User: What is the target, and where does the binder sit?

Advisor: It is the HTH gntR-type domain-containing protein from Streptomyces. The binder, a nanobody, covers a patch of strands and loops beside a helix end. All structures and outcomes here are computed predictions, not measurements.

User: Here is the target: MIEIDRDSITPMYVQLASALRERIRRGEIPVGRRIPSHYELEQETGGAVSRRTIKSAIEVLATEGIVQGVQGKGVFVIALPEHPPADPSEGDESAD

And the starting nanobody, numbered sequentially rather than by an antibody scheme: EVQLVESGGGLVQAGGSLRLSCVASGITIKNDIMAWYRQPPGNERDWVATITTKFENYADSVKGRFTVSRDNAKNTLYLQMNSLEPEDTATYYCWDLTNDIWGQGTLVTVSS

Predicted starting complex, target first:
Amino acid sequence: MIEIDRDSITPMYVQLASALRERIRRGEIPVGRRIPSHYELEQETGGAVSRRTIKSAIEVLATEGIVQGVQGKGVFVIALPEHPPADPSEGDESAD
Amino acid sequence: EVQLVESGGGLVQAGGSLRLSCVASGITIKNDIMAWYRQPPGNERDWVATITTKFENYADSVKGRFTVSRDNAKNTLYLQMNSLEPEDTATYYCWDLTNDIWGQGTLVTVSS
Repeated sequence: MIEIDRDSITPMYVQLASALRERIRRGEIPVGRRIPSHYELEQETGGAVSRRTIKSAIEVLATEGIVQGVQGKGVFVIALPEHPPADPSEGDESAD
Repeated sequence: EVQLVESGGGLVQAGGSLRLSCVASGITIKNDIMAWYRQPPGNERDWVATITTKFENYADSVKGRFTVSRDNAKNTLYLQMNSLEPEDTATYYCWDLTNDIWGQGTLVTVSS
């Protein structure tokens, strides 16, 4: 279950990207494996996030080189994150 | 017939260097997500490095010592391994993640 705080100043897509990045960093989704689908992510957030929010979170991770879509197969982990995500209370992390 | 064939493995002393090659036939790898994995004796296969058209990424244990690259003209993936340690002893496999094709592996043994 992914906890999304709707009352936080941190955008929901940043929160979701951070949660996924941490799962990957911890080895919960190994390199070479698919991340949860849009359906699965909706379920894991208790319906708190839209498809647009999920797309934006995945784009953050793709820009960082952590995931990449493979046509017809899903979105795959292709690397581990190079540094841990910033604590949301410490500052601005809009694109990471 | 589609295949990936690794070569360049062998015995090397700690501190030494090797370059592994992975030659692809039956497919063109230039736009693929390609990776190196290794399987130490008696252990699971571990991720080593990934290369895409935009990124090169490494496991923490090899960062700074290993470099992944490809030569599109030769349809070949490379792994340059420097400052080798006994813990790097493993069978090294190349993987085309995009097409889900594995090579047969090449053994690297690092002696102390």

What holds them together?

Advisor: Binder Y37, T50 and T98 hydrogen-bond with target V31, I78 and K73, respectively. Binder I33 rests against target Q68 and I78, and W47 against V31, A79 and L80.

User: Would swapping binder I to V at position 33 and L to S at position 97 likely compromise its hold?

Advisor: Yes, likely severely. The model cannot place this variant reliably. I33 in CDR1 and L97 in CDR3, which meets target F76, both shrink, so lost nonpolar contact is a plausible cause. The start remains the running best.

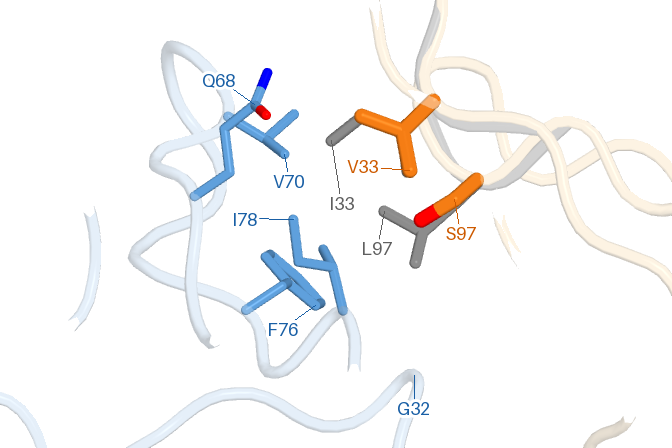
I33V and L97S overlaid on the earlier pose near target Q68, F76 and I78, with old side chains gray, new ones orange and the target blue. Here and below, any dashes link polar atoms that lie close in one sampled model; a bond that most other predictions lack is treated as absent in the text.

User: Does W to N at position 95 reduce binding?

Advisor: No, predicted binding increases, making this the running best. W95 in CDR3 lies against target G32, while N95 has no lasting contact. The contacts don't explain the gain, though the bulky ring may fit poorly there.

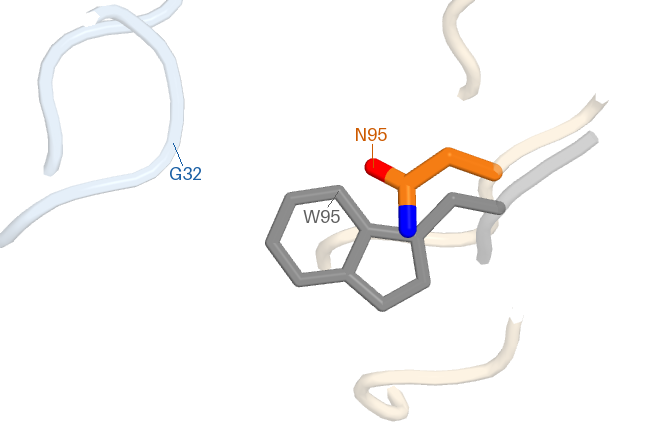
W95N near target G32.

User: True or false: with N to K at position 57 and L to T at position 97, it binds less tightly than the running best.

Advisor: False; it is predicted to bind more tightly, and both swaps carry forward. N57 in CDR2 meets only target A79, whereas the longer K57 also reaches G65 and hydrogen-bonds to the E64 backbone. T97 keeps leucine's contacts with target G32 and F76, and binder T52 gains contact with Q68. Lysine's reach may help, but this round cannot separate the swaps.

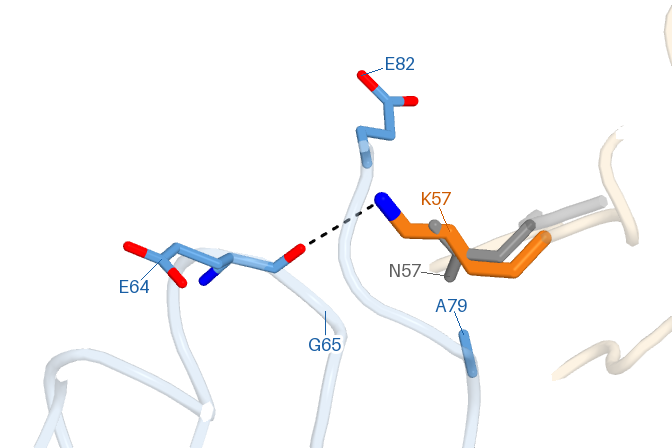
N57K among target E64, G65, A79 and E82.

User: Would F to K at position 55 and T to V at position 97 weaken the hold?

Advisor: Yes, probably greatly. F55 in CDR2 lies against target G65, but K55 only grazes A62 and G65, and binder K57 loses its bond to E64. V97 keeps threonine's contacts, so losing the flat ring is the likelier cause.

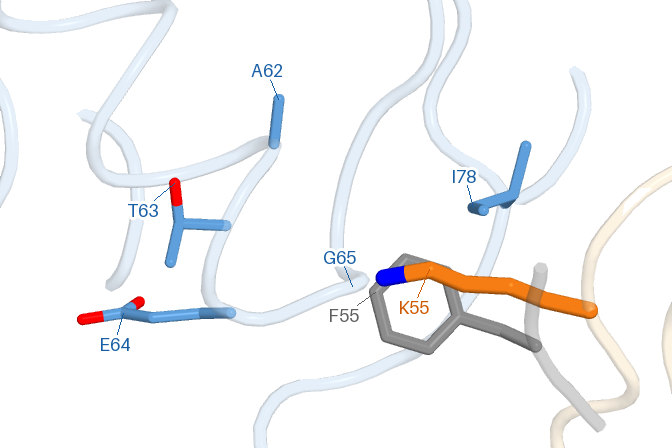
F55K near target A62, E64 and G65.

User: Do I to R at position 33 and K to Q at position 57 reduce binding?

Advisor: Yes, sharply in the prediction, with no dependable placement. Arginine brings charge where I33 meets target Q68 and I78, while glutamine shortens and neutralizes the side chain that bonds to E64. Either could be responsible.

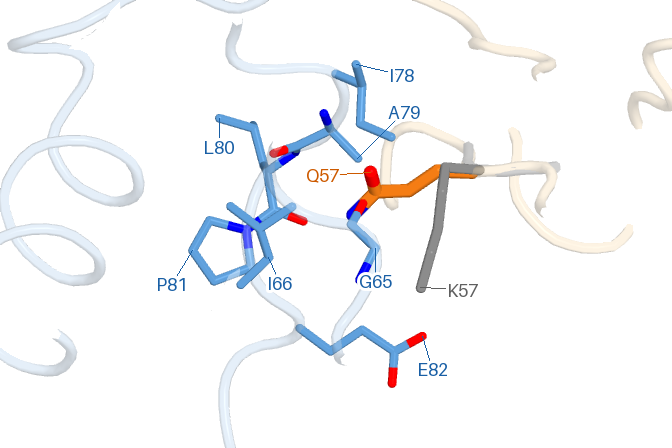
K57Q overlaid on the earlier pose near target G65, A79 and E82.

User: True or false: K to E at position 54 with T to L at position 97 binds less tightly.

Advisor: False; modelled binding is tighter, and this becomes the running best. Position 54 in CDR2 has no steady contact either way, and the restored L97 still meets target G32 and F76. Binder K57 gains a salt bridge with target E82, while T52 eases off Q68. Leucine may suit the aromatic F76 better, but neither swap is isolated.

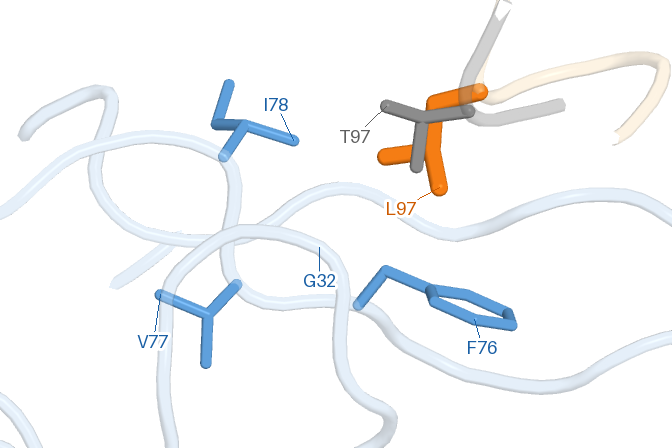
T97L near target G32 and F76.

User: Would T to W at position 50 and L to T at position 97 compromise the hold?

Advisor: Yes, likely badly, and the binding position becomes uncertain. T50 in CDR2 nestles against target I78 and bonds to its backbone. Tryptophan lacks that hydroxyl and may not fit. Since an earlier running best carries T97, W50 is the stronger suspect.

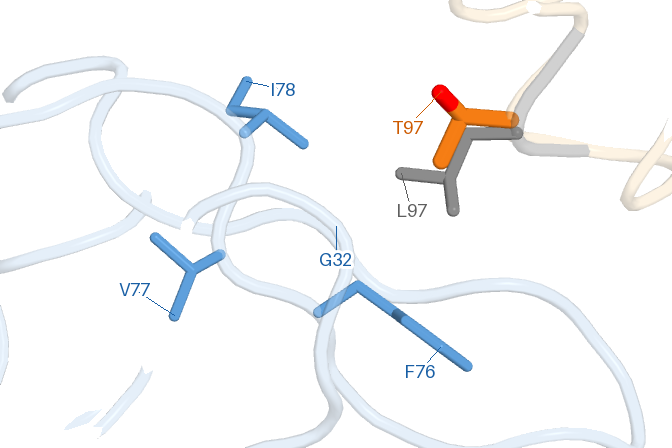
L97T overlaid on the earlier pose near target G32 and F76.

User: Do F to W at position 55 and N to D at position 99 reduce binding?

Advisor: Yes, predicted binding falls. W55 adds target T63 to phenylalanine's contacts with E64 and G65, and position 99 in CDR3 only brushes K73 either way. Binder K57 loses its salt bridge, which may outweigh the wider contact.

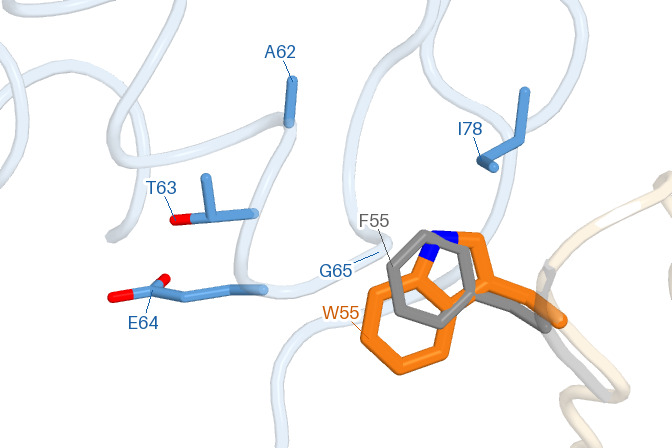
F55W near target T63, E64 and G65.

User: True or false: T to H at position 52 with K to H at position 57 binds less tightly.

Advisor: True, far less tightly by prediction, and no reliable arrangement emerges. T52 in CDR2 skims target Q68 and I78, where a ring might crowd. Histidine, shorter than lysine and mostly neutral, seems a poor partner for target E82.

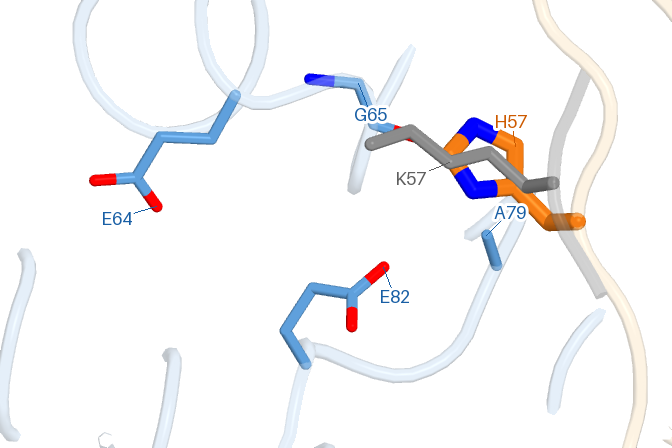
K57H near target E64, G65 and E82.

User: Would K to Y at position 57 loosen the hold?

Advisor: Yes, probably a great deal. Y57 lies against target G65, I78 and A79 but loses the E64 hydrogen bond and E82 salt bridge. Binder F55 also leaves E64 and G65. An uncharged ring apparently cannot replace lysine's polar links.

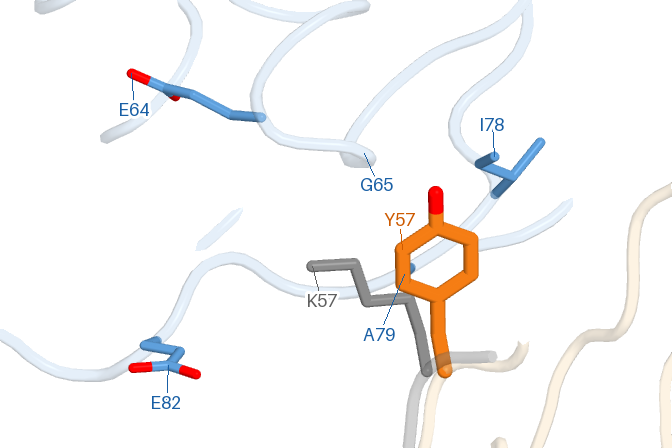
K57Y among target E64, G65, I78, A79 and E82.

User: Does T to H at position 52 alone reduce binding?

Advisor: Yes, heavily in the model. H52 grazes target Q68 and no longer I78, while binder F55 shifts from E64 and G65 to I78. The larger side chain may disturb how CDR2 sits.

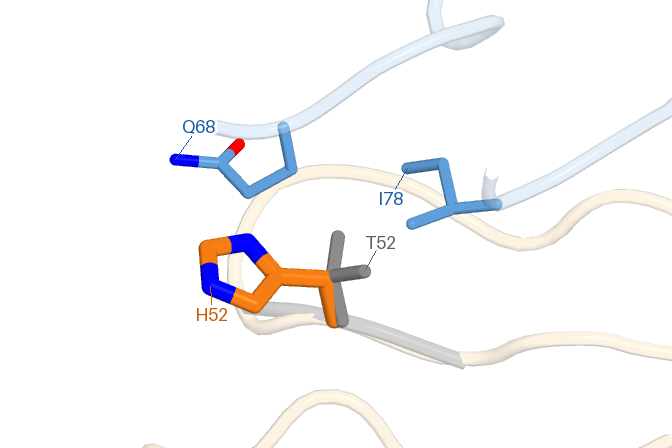
T52H near target Q68 and I78.

User: True or false: T to G at position 52 with L to V at position 97 binds less tightly.

Advisor: True; expected binding is much weaker, with no trustworthy placement. Glycine removes the light contact with target Q68 and I78 and may slacken CDR2, while valine offers less reach toward F76. Their shares are unclear.

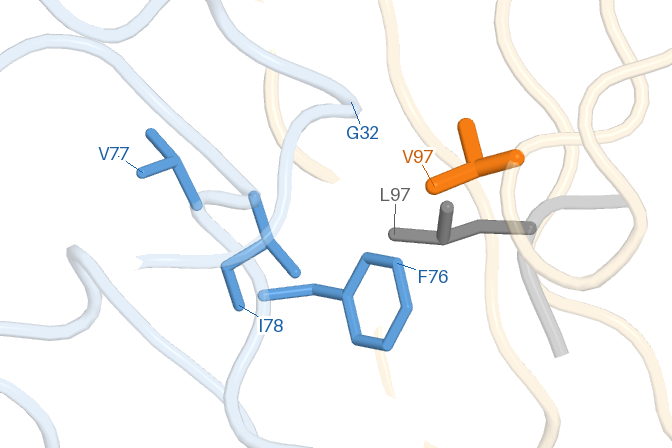
L97V near target G32 and F76.

User: Would T to F at position 50 and F to V at position 55 compromise the hold?

Advisor: Yes, likely severely; the model cannot settle on a placement. Position 50 again trades its hydroxyl for a ring beside target I78, and position 55 loses the ring covering E64 and G65. Both could hurt.

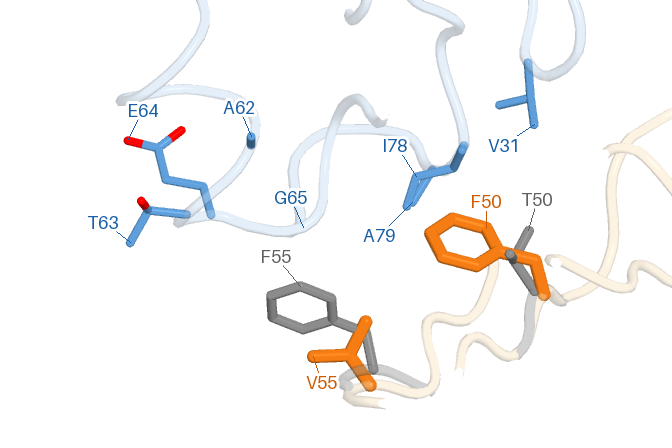
T50F and F55V overlaid on the earlier pose near target E64, G65 and I78.

User: Do K to T at position 57 and N to I at position 99 reduce binding?

Advisor: Yes, the predicted drop is large. T57 keeps target A79 and bonds to the I78 backbone but gives up E64, G65 and E82. I99, like asparagine, only skims K73, so the shorter side chain at 57 is the likelier cause.

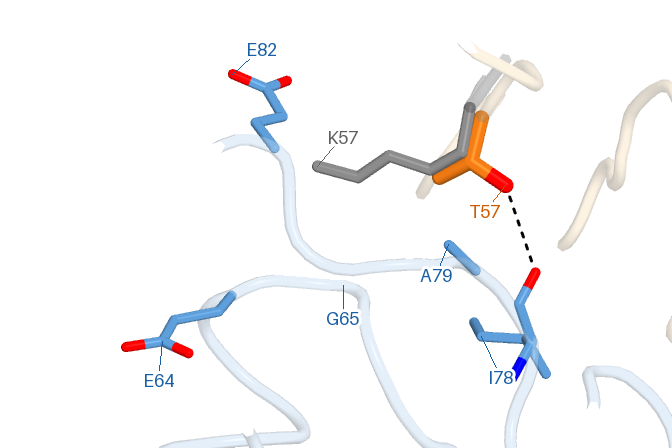
K57T near target E64, I78, A79 and E82.

User: True or false: D to S at position 100 binds less tightly.

Advisor: True, computed binding is weaker. D100 in CDR3 brushes target K73, whereas S100 makes no lasting contact, and binder F55 slips off E64. Opposite charges may attract usefully even with so little contact.

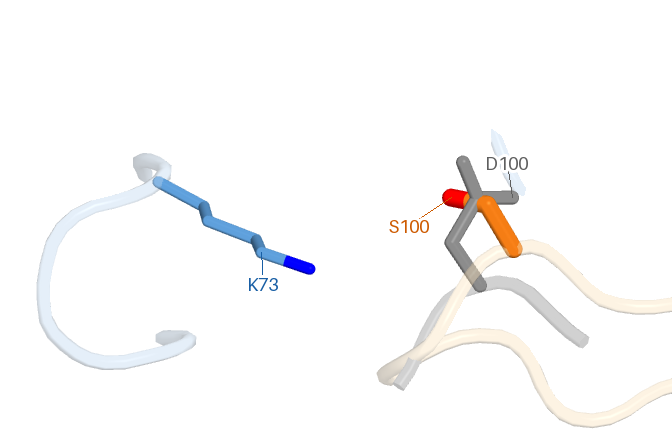
D100S near target K73.

User: Would T to E at position 98 weaken the hold?

Advisor: Yes, probably. E98 in CDR3 keeps the backbone bond to target K73 and adds contact with V70, and binder D60 bonds to target H83. However, binder K57 loses E82 and F55 loses E64, suggesting that the gains come at CDR2's expense.

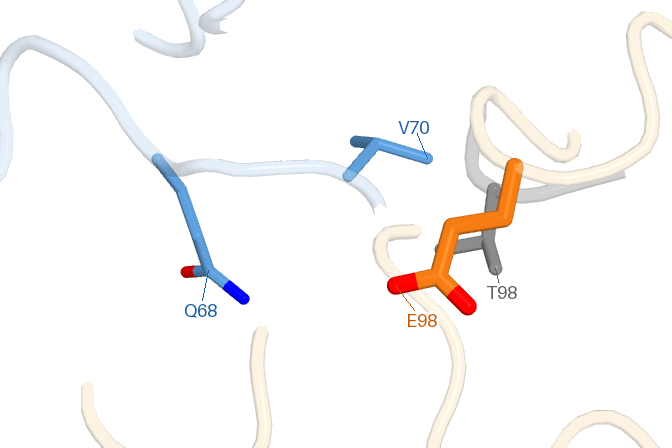
T98E near target Q68 and V70.

User: Do I to Y at position 33 and F to S at position 55 reduce binding?

Advisor: Yes, predicted binding falls steeply, and the variant cannot be placed with confidence. Tyrosine may crowd target Q68 and I78, where isoleucine fits, and serine offers little surface to cover E64 and G65.

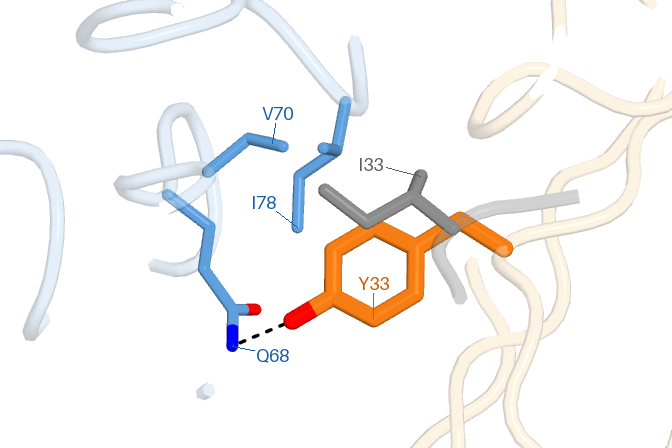
I33Y near target Q68, V70 and I78.

User: True or false: K to H at position 57 alone binds less tightly.

Advisor: True, much less tightly in the model. H57 keeps target G65 and A79, but its backbone partner switches from E64 to G65 and the E82 salt bridge disappears. Lysine's length and charge appear to matter.

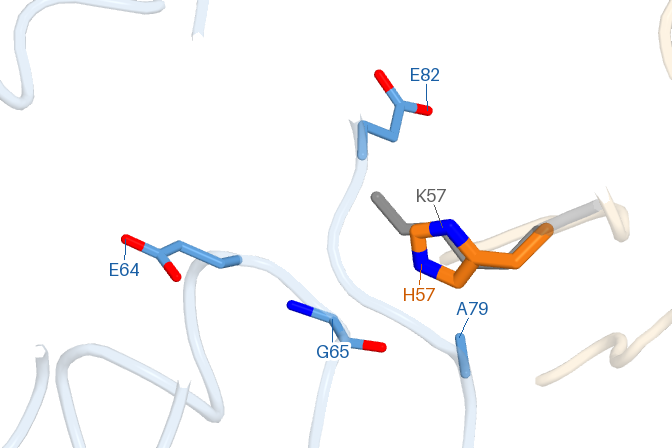
K57H among target E64, G65, A79 and E82.

User: Would F to H at position 55 and L to I at position 97 compromise the hold?

Advisor: Yes, likely so. H55 leaves target E64 and G65 for I78, while I97 keeps G32 and F76. Binder T52 and N99 gain hydrogen bonds to target Q68 and K73, but these apparently fail to compensate.

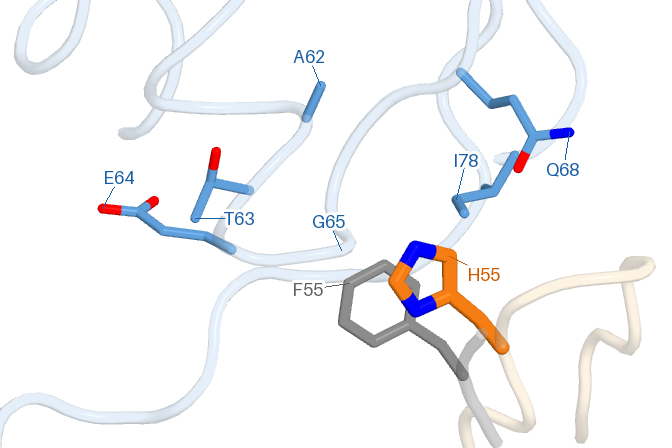
F55H near target E64, G65 and I78.

User: Which design is best overall, and what does this target want?

Advisor: The design from round six carries E54, K57 and N95. Its interface is modelled confidently, and its predicted binding is far better than the start's: EVQLVESGGGLVQAGGSLRLSCVASGITIKNDIMAWYRQPPGNERDWVATITTEFEKYADSVKGRFTVSRDNAKNTLYLQMNSLEPEDTATYYCNDLTNDIWGQGTLVTVSS

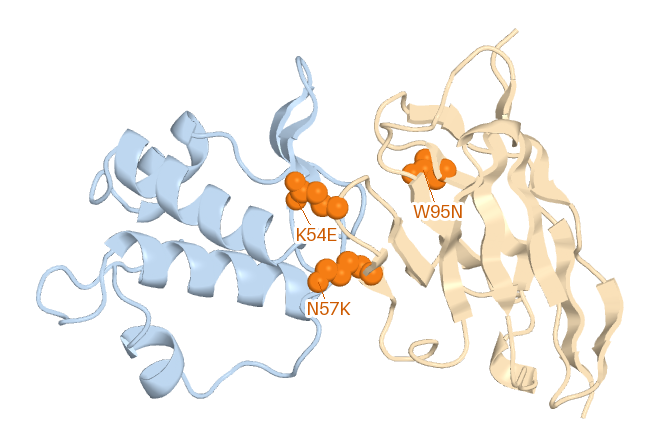
The final complex, with the target pale blue, the binder pale orange and side chains that differ from the start as orange spheres.

The predictions favor a long, positive K57 reaching the target's E64 backbone and E82, with F55 lying over E64 and G65. They favor nonpolar I33 and small, hydroxyl-bearing T50 at target I78, and L97 against F76, although those positions and 55 change only in paired swaps. Binder Y37 and W47 meet target V31 and are never varied. Near target K73, the predictions favor T98, bonding through its backbone, and acidic D100. They disfavor tryptophan at 95, rings at 50, 52 and 57, and extra contacts that pull CDR2 away from target E64, G65 and E82.